Student: The target is a DUF6504 domain-containing protein from Streptosporangiales.

Target sequence: MSRSYGEPVDVWLVDGRPSRFVWHGRLYTVLRVLDHWVTTRDWWRDRNPEAEETTAREFWQVEATPDKEIGVYELRHDEASGGWMLSRAWD

Starting minibinder: SNYTDKEIEEIVKKILREAIEIRKKYGENSKALEYLRKEFKKYLPDLVEEVEEFIYESPGFLQLKFKLKNGKRVGLNSESKEELEEFLN

The predicted pose of the binder on its target:
């Protein structure tokens, strides 16, 4: 079961991938990336294989731990603002 | 299978509106996901390979993940009622 959020988070990247993030005053260490996907609002306009489409948002589903507990979190990166959000967390 | 971009947009919006209503009616994202899979296979079989995930949470959180026939994994995301209404209308 997941809960949706929409809260800013600080994310540290290593080699272009989330490595650590701070949420609710706690430092989380990313243990592994479970999934990575992107959104646009009009993906059907990219049917032409020669067309380039600008990614609007990137999502990274990660296993991470602040202490001993391992949880699953979804981090969202907004290309336009450059900001990061915590999108979802699993119980 | 030779839909214009505008026609595809309208098909996607129609399917999404109904999927949201199914989610509301049954309280389960899995029922809406089943509907989405059937409808995309019916109307957009040459474009969409697989619908991987559908999540709707009232009033305006929406996440839809799918894989296109060309191998790209793409999605739709809304985080507020205003954003979702802007997309669907």
């Amino acid at each position: 079961m997941s809960r949706s959020y929409g809260e800013p988070v600080d994310v540290w990247l290593v080699d272009g991938r989330p490595s650590r993030f701070v949420w609710h005053g706690r430092l989380y260490t990313v243990l592994r990336v479970l999934d990575h996907w992107v959104t646009t609002r009009d993906w059907w306009r990219d049917r032409n294989p020669e067309a380039e489409e600008t990614t609007a948002r990137e999502f990274w589903q990660v296993e991470a731990t602040p202490d001993k507990e391992i949880g699953v979190y979804e981090l969202r990166h907004d290309e336009a603002s450059g900001g990061w959000m915590l999108s979802r967390a699993w119980d | 299978s030779n839909y214009t971009d505008k026609e595809i947009e309208e098909i996607v919006k129609k399917i999404l509106r109904e999927a949201i209503e199914i989610r509301k009616k049954y309280g389960e994202n899995s029922k809406a996901l089943e509907y989405l899979r059937k409808e995309f296979k019916k109307y957009l079989p040459d474009l969409v390979e697989e619908v991987e995930e559908f999540i709707y949470e009232s009033p305006g959180f929406l996440q839809l993940k799918f894989k296109l026939k060309n191998g790209k994994r793409v999605g739709l995301n809304s985080e507020s009622k205003e954003e979702l209404e802007e997309f669907l209308n």

How does the binder sit?

Tutor: Every structure and binding effect here is inferred by computation rather than observed. The binder's third strand pairs its backbone with target V38 and T40. Binder V12, F66, L76 and other nonpolar residues gather around W43 in a target loop, while the first helix lies against target W44. Across the target's strands, binder E53, E79 and E83 form salt bridges with R88, R76 and R57, respectively. This design is our first template, the best so far, on which mutants are built.

Student: Following E57→A and E83→S, how does the mutant compare with the template?

Tutor: It is predicted to bind far worse. Alanine cannot keep E57's hydrogen bond to target S4, and serine lacks the charge E83 offers target R57. Either loss could matter, but the mutant has no reliable placement to examine.

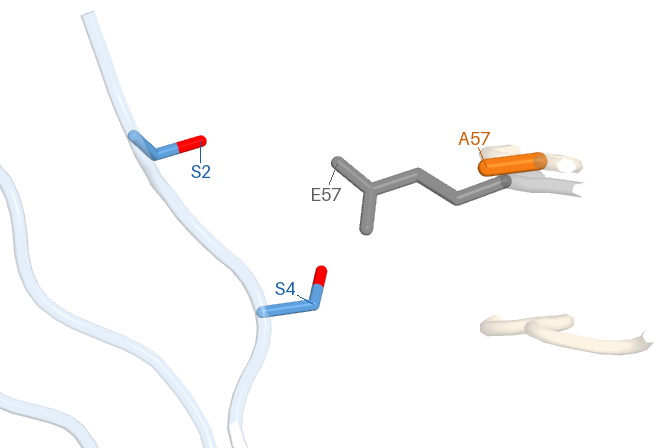
E57→A near target S2 and S4, with the old side chain gray, the new one orange and target residues blue. Throughout, dashed lines are the polar contacts of just the one model drawn; the discussion ignores those that don't recur across predictions.

Student: What is the impact of E53→K and G75→Y?

Tutor: Predicted binding strength decreases. Lysine reverses the charge that pairs with target R88, and tyrosine adds a large ring where the backbones meet. Repulsion and crowding are both plausible, though how this mutant sits is uncertain.

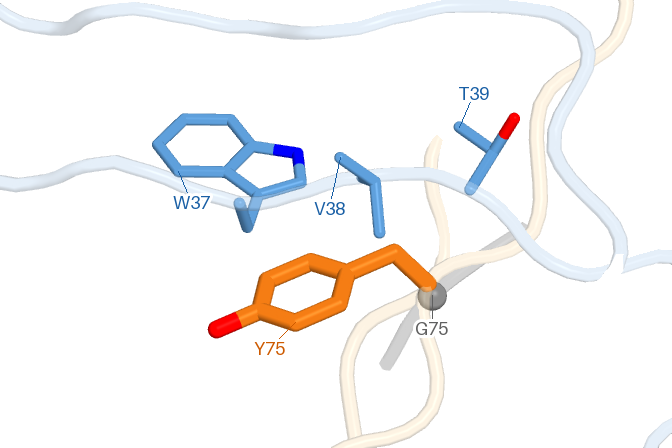
G75→Y near target W37, V38 and T39.

Student: How does binding shift, if at all, with L47→R and E79→F?

Tutor: It hardly shifts in the prediction, so the template stays. The new arginine trades packing on target W43 and R47 for a hydrogen bond to the backbone of target W44. F79, also in a loop, loses a salt bridge but rests against target R76 and S87. These exchanges may balance.

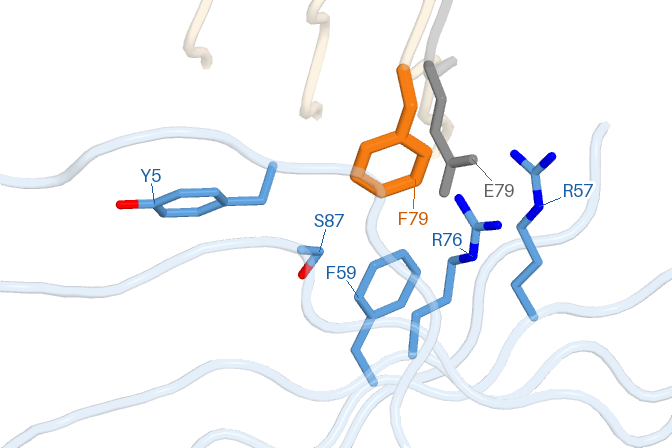
E79→F near target R57, F59, R76 and S87.

Student: What do I8→E and E9→V do to the interaction?

Tutor: The modelled interaction holds, and neither substitution is kept. In the first helix, position 8 stops packing on target W44 and R47. V9 stays against target W44 and removes a negative charge near target D42, perhaps compensating.

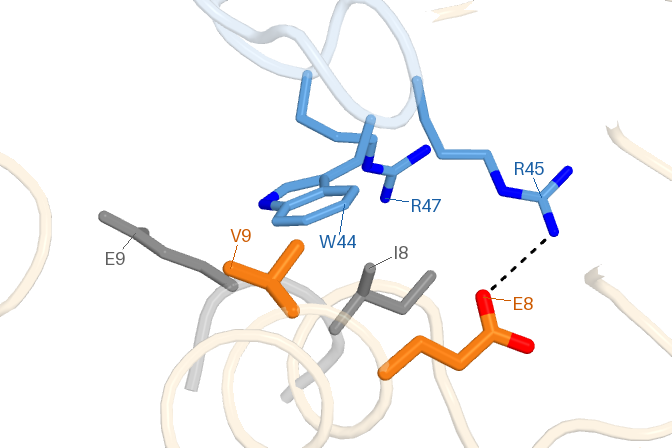
I8→E and E9→V near target W44, R45 and R47.

Student: How does the mutant with L47→E and F87→W compare?

Tutor: It is expected to bind comparably, leaving the template unchanged. E47 still touches target W43 and adds a salt bridge with target R47. In the third helix, position 87 keeps target R41 but loses W44, possibly cancelling any gain.

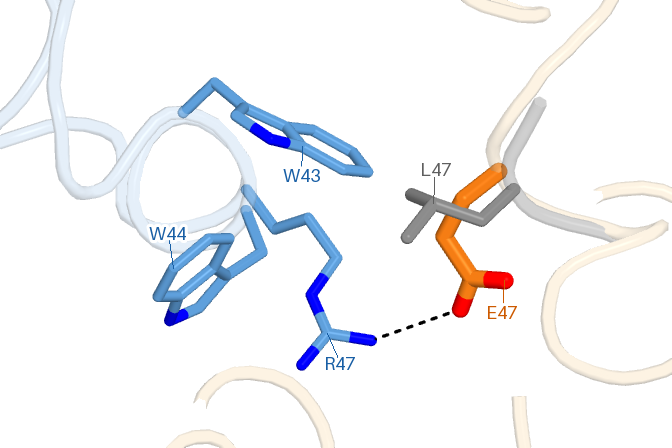
L47→E near target W43, W44 and R47.

Student: How do K65→L and E86→Y affect binding strength?

Tutor: Computed strength is essentially unaffected, so neither carries forward. On the second strand, L65 keeps the packing on target W37 without the salt bridge to target D35, suggesting that bridge is dispensable. Position 86 only grazes target R41 either way.

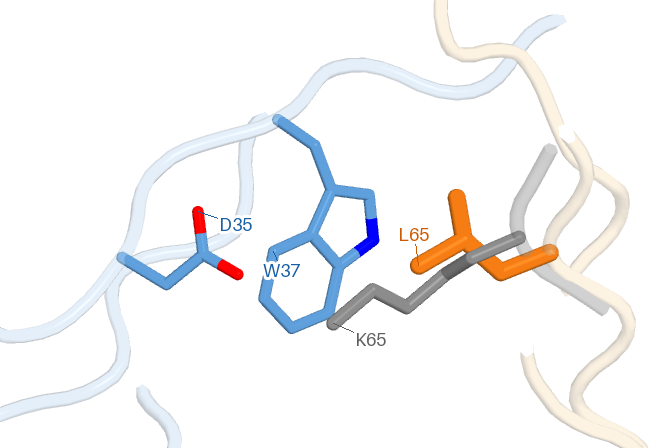
K65→L near target D35 and W37.

Student: Does binding shift with V74→T and S78→A?

Tutor: It shifts upward in the prediction, and this mutant becomes the template. Both substitutions lie on the third strand. Threonine meets target W43 as valine does, and position 78 remains at the fringe of target R57. The contacts don't explain the gain.

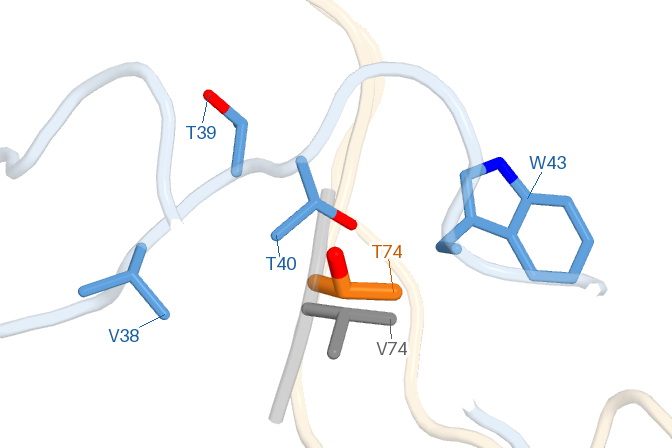
V74→T near target V38, T39, T40 and W43.

Student: What do K72→H and N77→I do?

Tutor: They greatly loosen the predicted interaction, leaving no dependable bound arrangement. K72 scarcely reaches target D46, whereas N77 hydrogen-bonds to target R57 and lies against F59. Losing that polar side chain from the third strand seems the likelier cause, although the substitutions aren't tested separately.

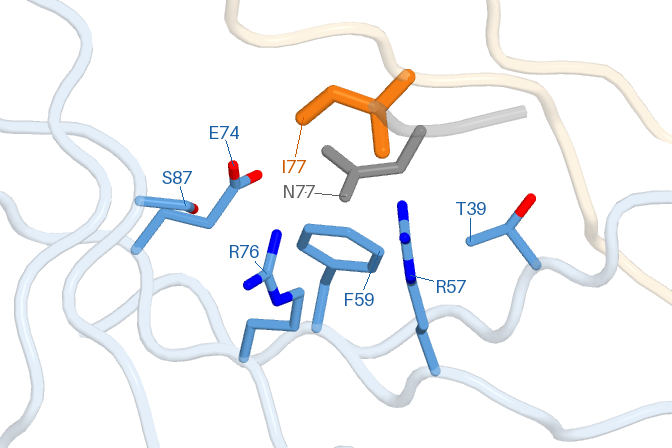
N77→I near target T39, R57 and F59.

Student: Following D5→E and G75→L, how does binding compare?

Tutor: The mutant is predicted to bind better and becomes the template. Glycine, lacking a side chain, only skims the target here. Leucine nestles against target W37, V38, T39 and F59, with a backbone hydrogen bond to T40. Covering that largely nonpolar patch probably helps. However, the longer E5 also moves a salt bridge from target R47 to R45, so the credit may be shared.

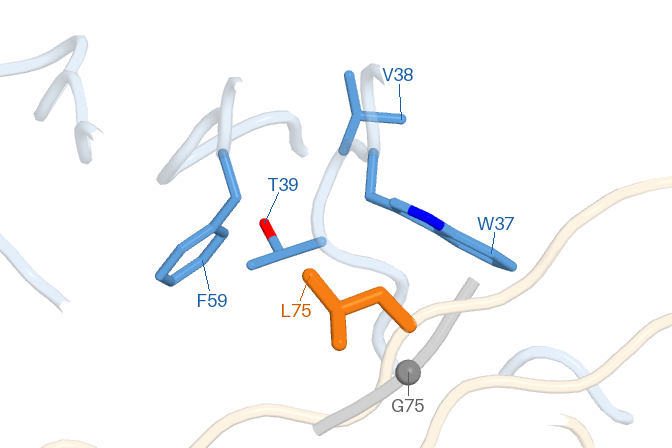
G75→L near target W37, V38, T39 and F59.

Student: What is the impact of E57→K and Q63→Y?

Tutor: Modelled binding strength decreases sharply. On the second strand, Q63 hydrogen-bonds to target E74 and R88; tyrosine touches both but bonds only to E74. K57 reaches the backbone of target S4, yet brings positive charge toward an arginine-rich face. Either change could be costly.

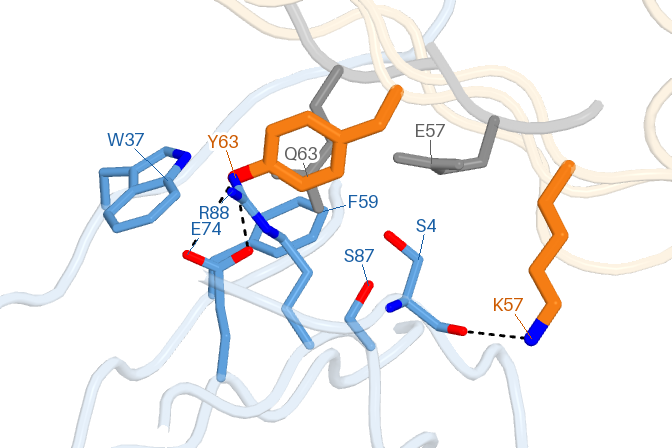
Q63→Y and E57→K near target S4, E74 and R88.

Student: How does binding shift, if at all, with E53→D and F87→L?

Tutor: Predicted binding shifts upward, and both substitutions join the template. The shorter aspartate keeps the first strand's salt bridge with target R88, while neither residue at 87 makes a lasting target contact. Binder I8 gains packing on target W43, but the cause of the improvement is unclear.

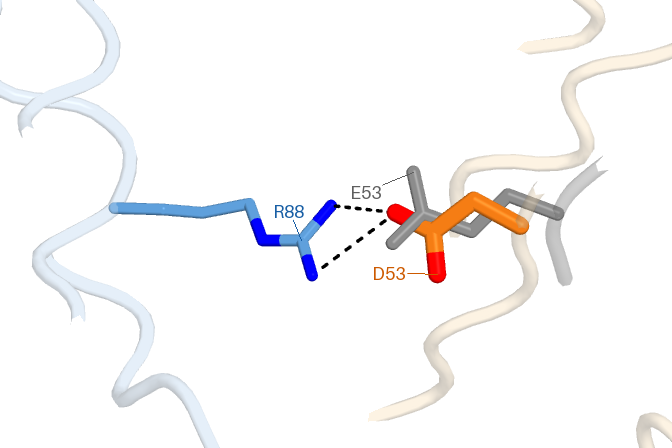
E53→D near target R88.

Student: What do I55→T and L76→Y do to the interaction?

Tutor: They loosen it greatly in the model. T55 adds a hydrogen bond to target R88, and Y76 reaches target W44 as well as W43. Elsewhere, though, binder I8, R73 and L75 lose contacts with target W43, H36 and V38, respectively. The bulkier ring may unsettle the surrounding fit.

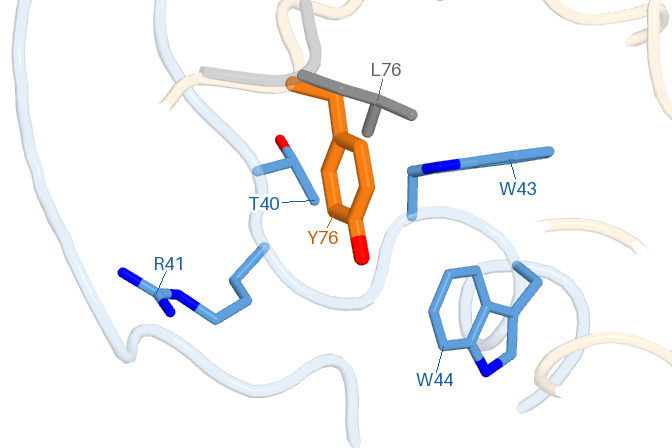
L76→Y near target T40, R41, W43 and W44.

Student: How does the mutant with E9→Y and E83→Y compare?

Tutor: It is expected to bind far worse. Y9 extends its packing from target W44 to W43, but binder V12 loses its hold there. Y83 gives up the salt bridge with target R57 and finds no steady partner. Both mutants lacking E83 fare badly, suggesting its charge matters.

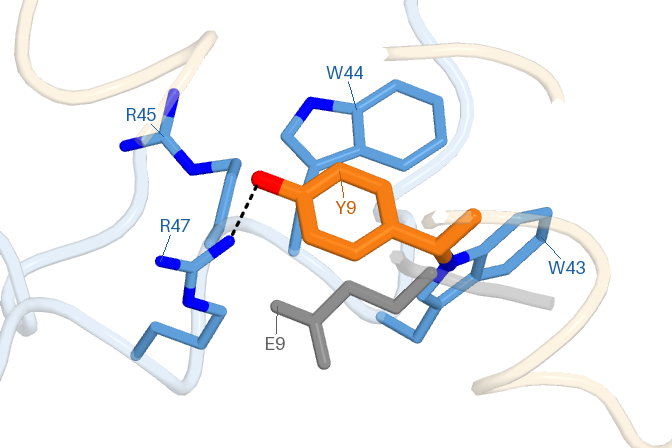
E9→Y near target W43, W44, R45 and R47.

Student: How do L75→G and L76→Y affect binding strength?

Tutor: Computed strength decreases. Glycine makes a backbone hydrogen bond with target V38 but surrenders leucine's packing. Y76 stays against target W43 and adds a hydrogen bond to it, apparently without making up the difference.

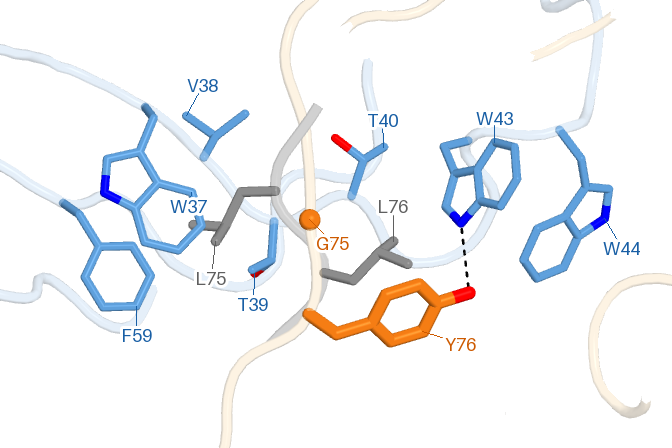
L75→G and L76→Y near target W37, V38, W43 and F59.

Student: Does binding shift with D53→E and L75→G?

Tutor: It shifts far downward in the prediction. Both positions regain their starting residues. The salt bridge to target R88 survives, while position 75 loses its packing and its bond to target T40, which points toward the missing leucine.

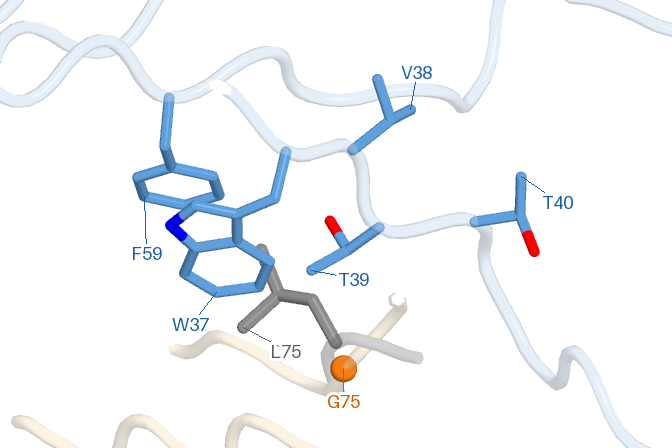
L75→G near target W37, V38, T39, T40 and F59.

Student: What do F66→L and L75→G do?

Tutor: They greatly loosen the modelled interaction. On the second strand, L66 still meets target W43. G75 keeps a backbone bond with target T40, but leucine's packing is gone. Backbone pairing alone seems insufficient, although the smaller side chain at 66 may also contribute.

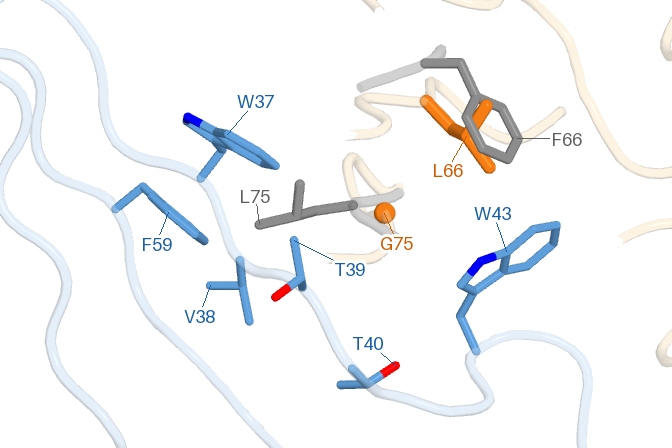
L75→G and F66→L near target W37, T40, W43 and F59.

Student: Which design is best overall?

Tutor: The template carrying D5→E, E53→D, V74→T, G75→L, S78→A and F87→L. It is predicted to bind far better than the start, with a confidently modelled interface.

Final sequence: SNYTEKEIEEIVKKILREAIEIRKKYGENSKALEYLRKEFKKYLPDLVEEVEDFIYESPGFLQLKFKLKNGKRTLLNAESKEELEELLN

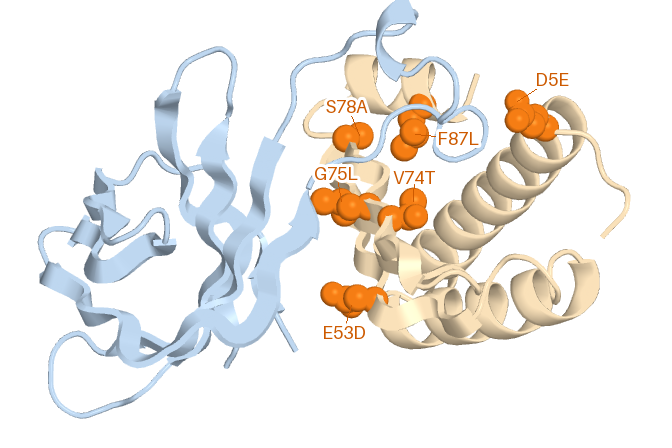
The final complex, with the target pale blue, the binder pale orange and side chains that differ from the start as orange spheres.

Student: What does this target want from a binder?

Tutor: The substitutions come in pairs, so individual preferences are inferences. The predictions favor a third strand that pairs with target T40 and carries a medium-sized nonpolar side chain, L75, against target W37, V38, T39 and F59. They also favor a nonpolar cradle for target W43, including binder I8, V12, F66 and L76.

Around that core, they favor acids at binder 53 and 83, facing target R88 and R57, and hydrogen-bonding amides: Q63 for target E74 and R88, and N77 for target R57. Binder positions 47, 65 and 79 appear more tolerant.

They argue against glycine or tyrosine at 75, tyrosine at 63 or 76, lysine at 53 or 57, and removing the charge at 83 or the polarity at 77.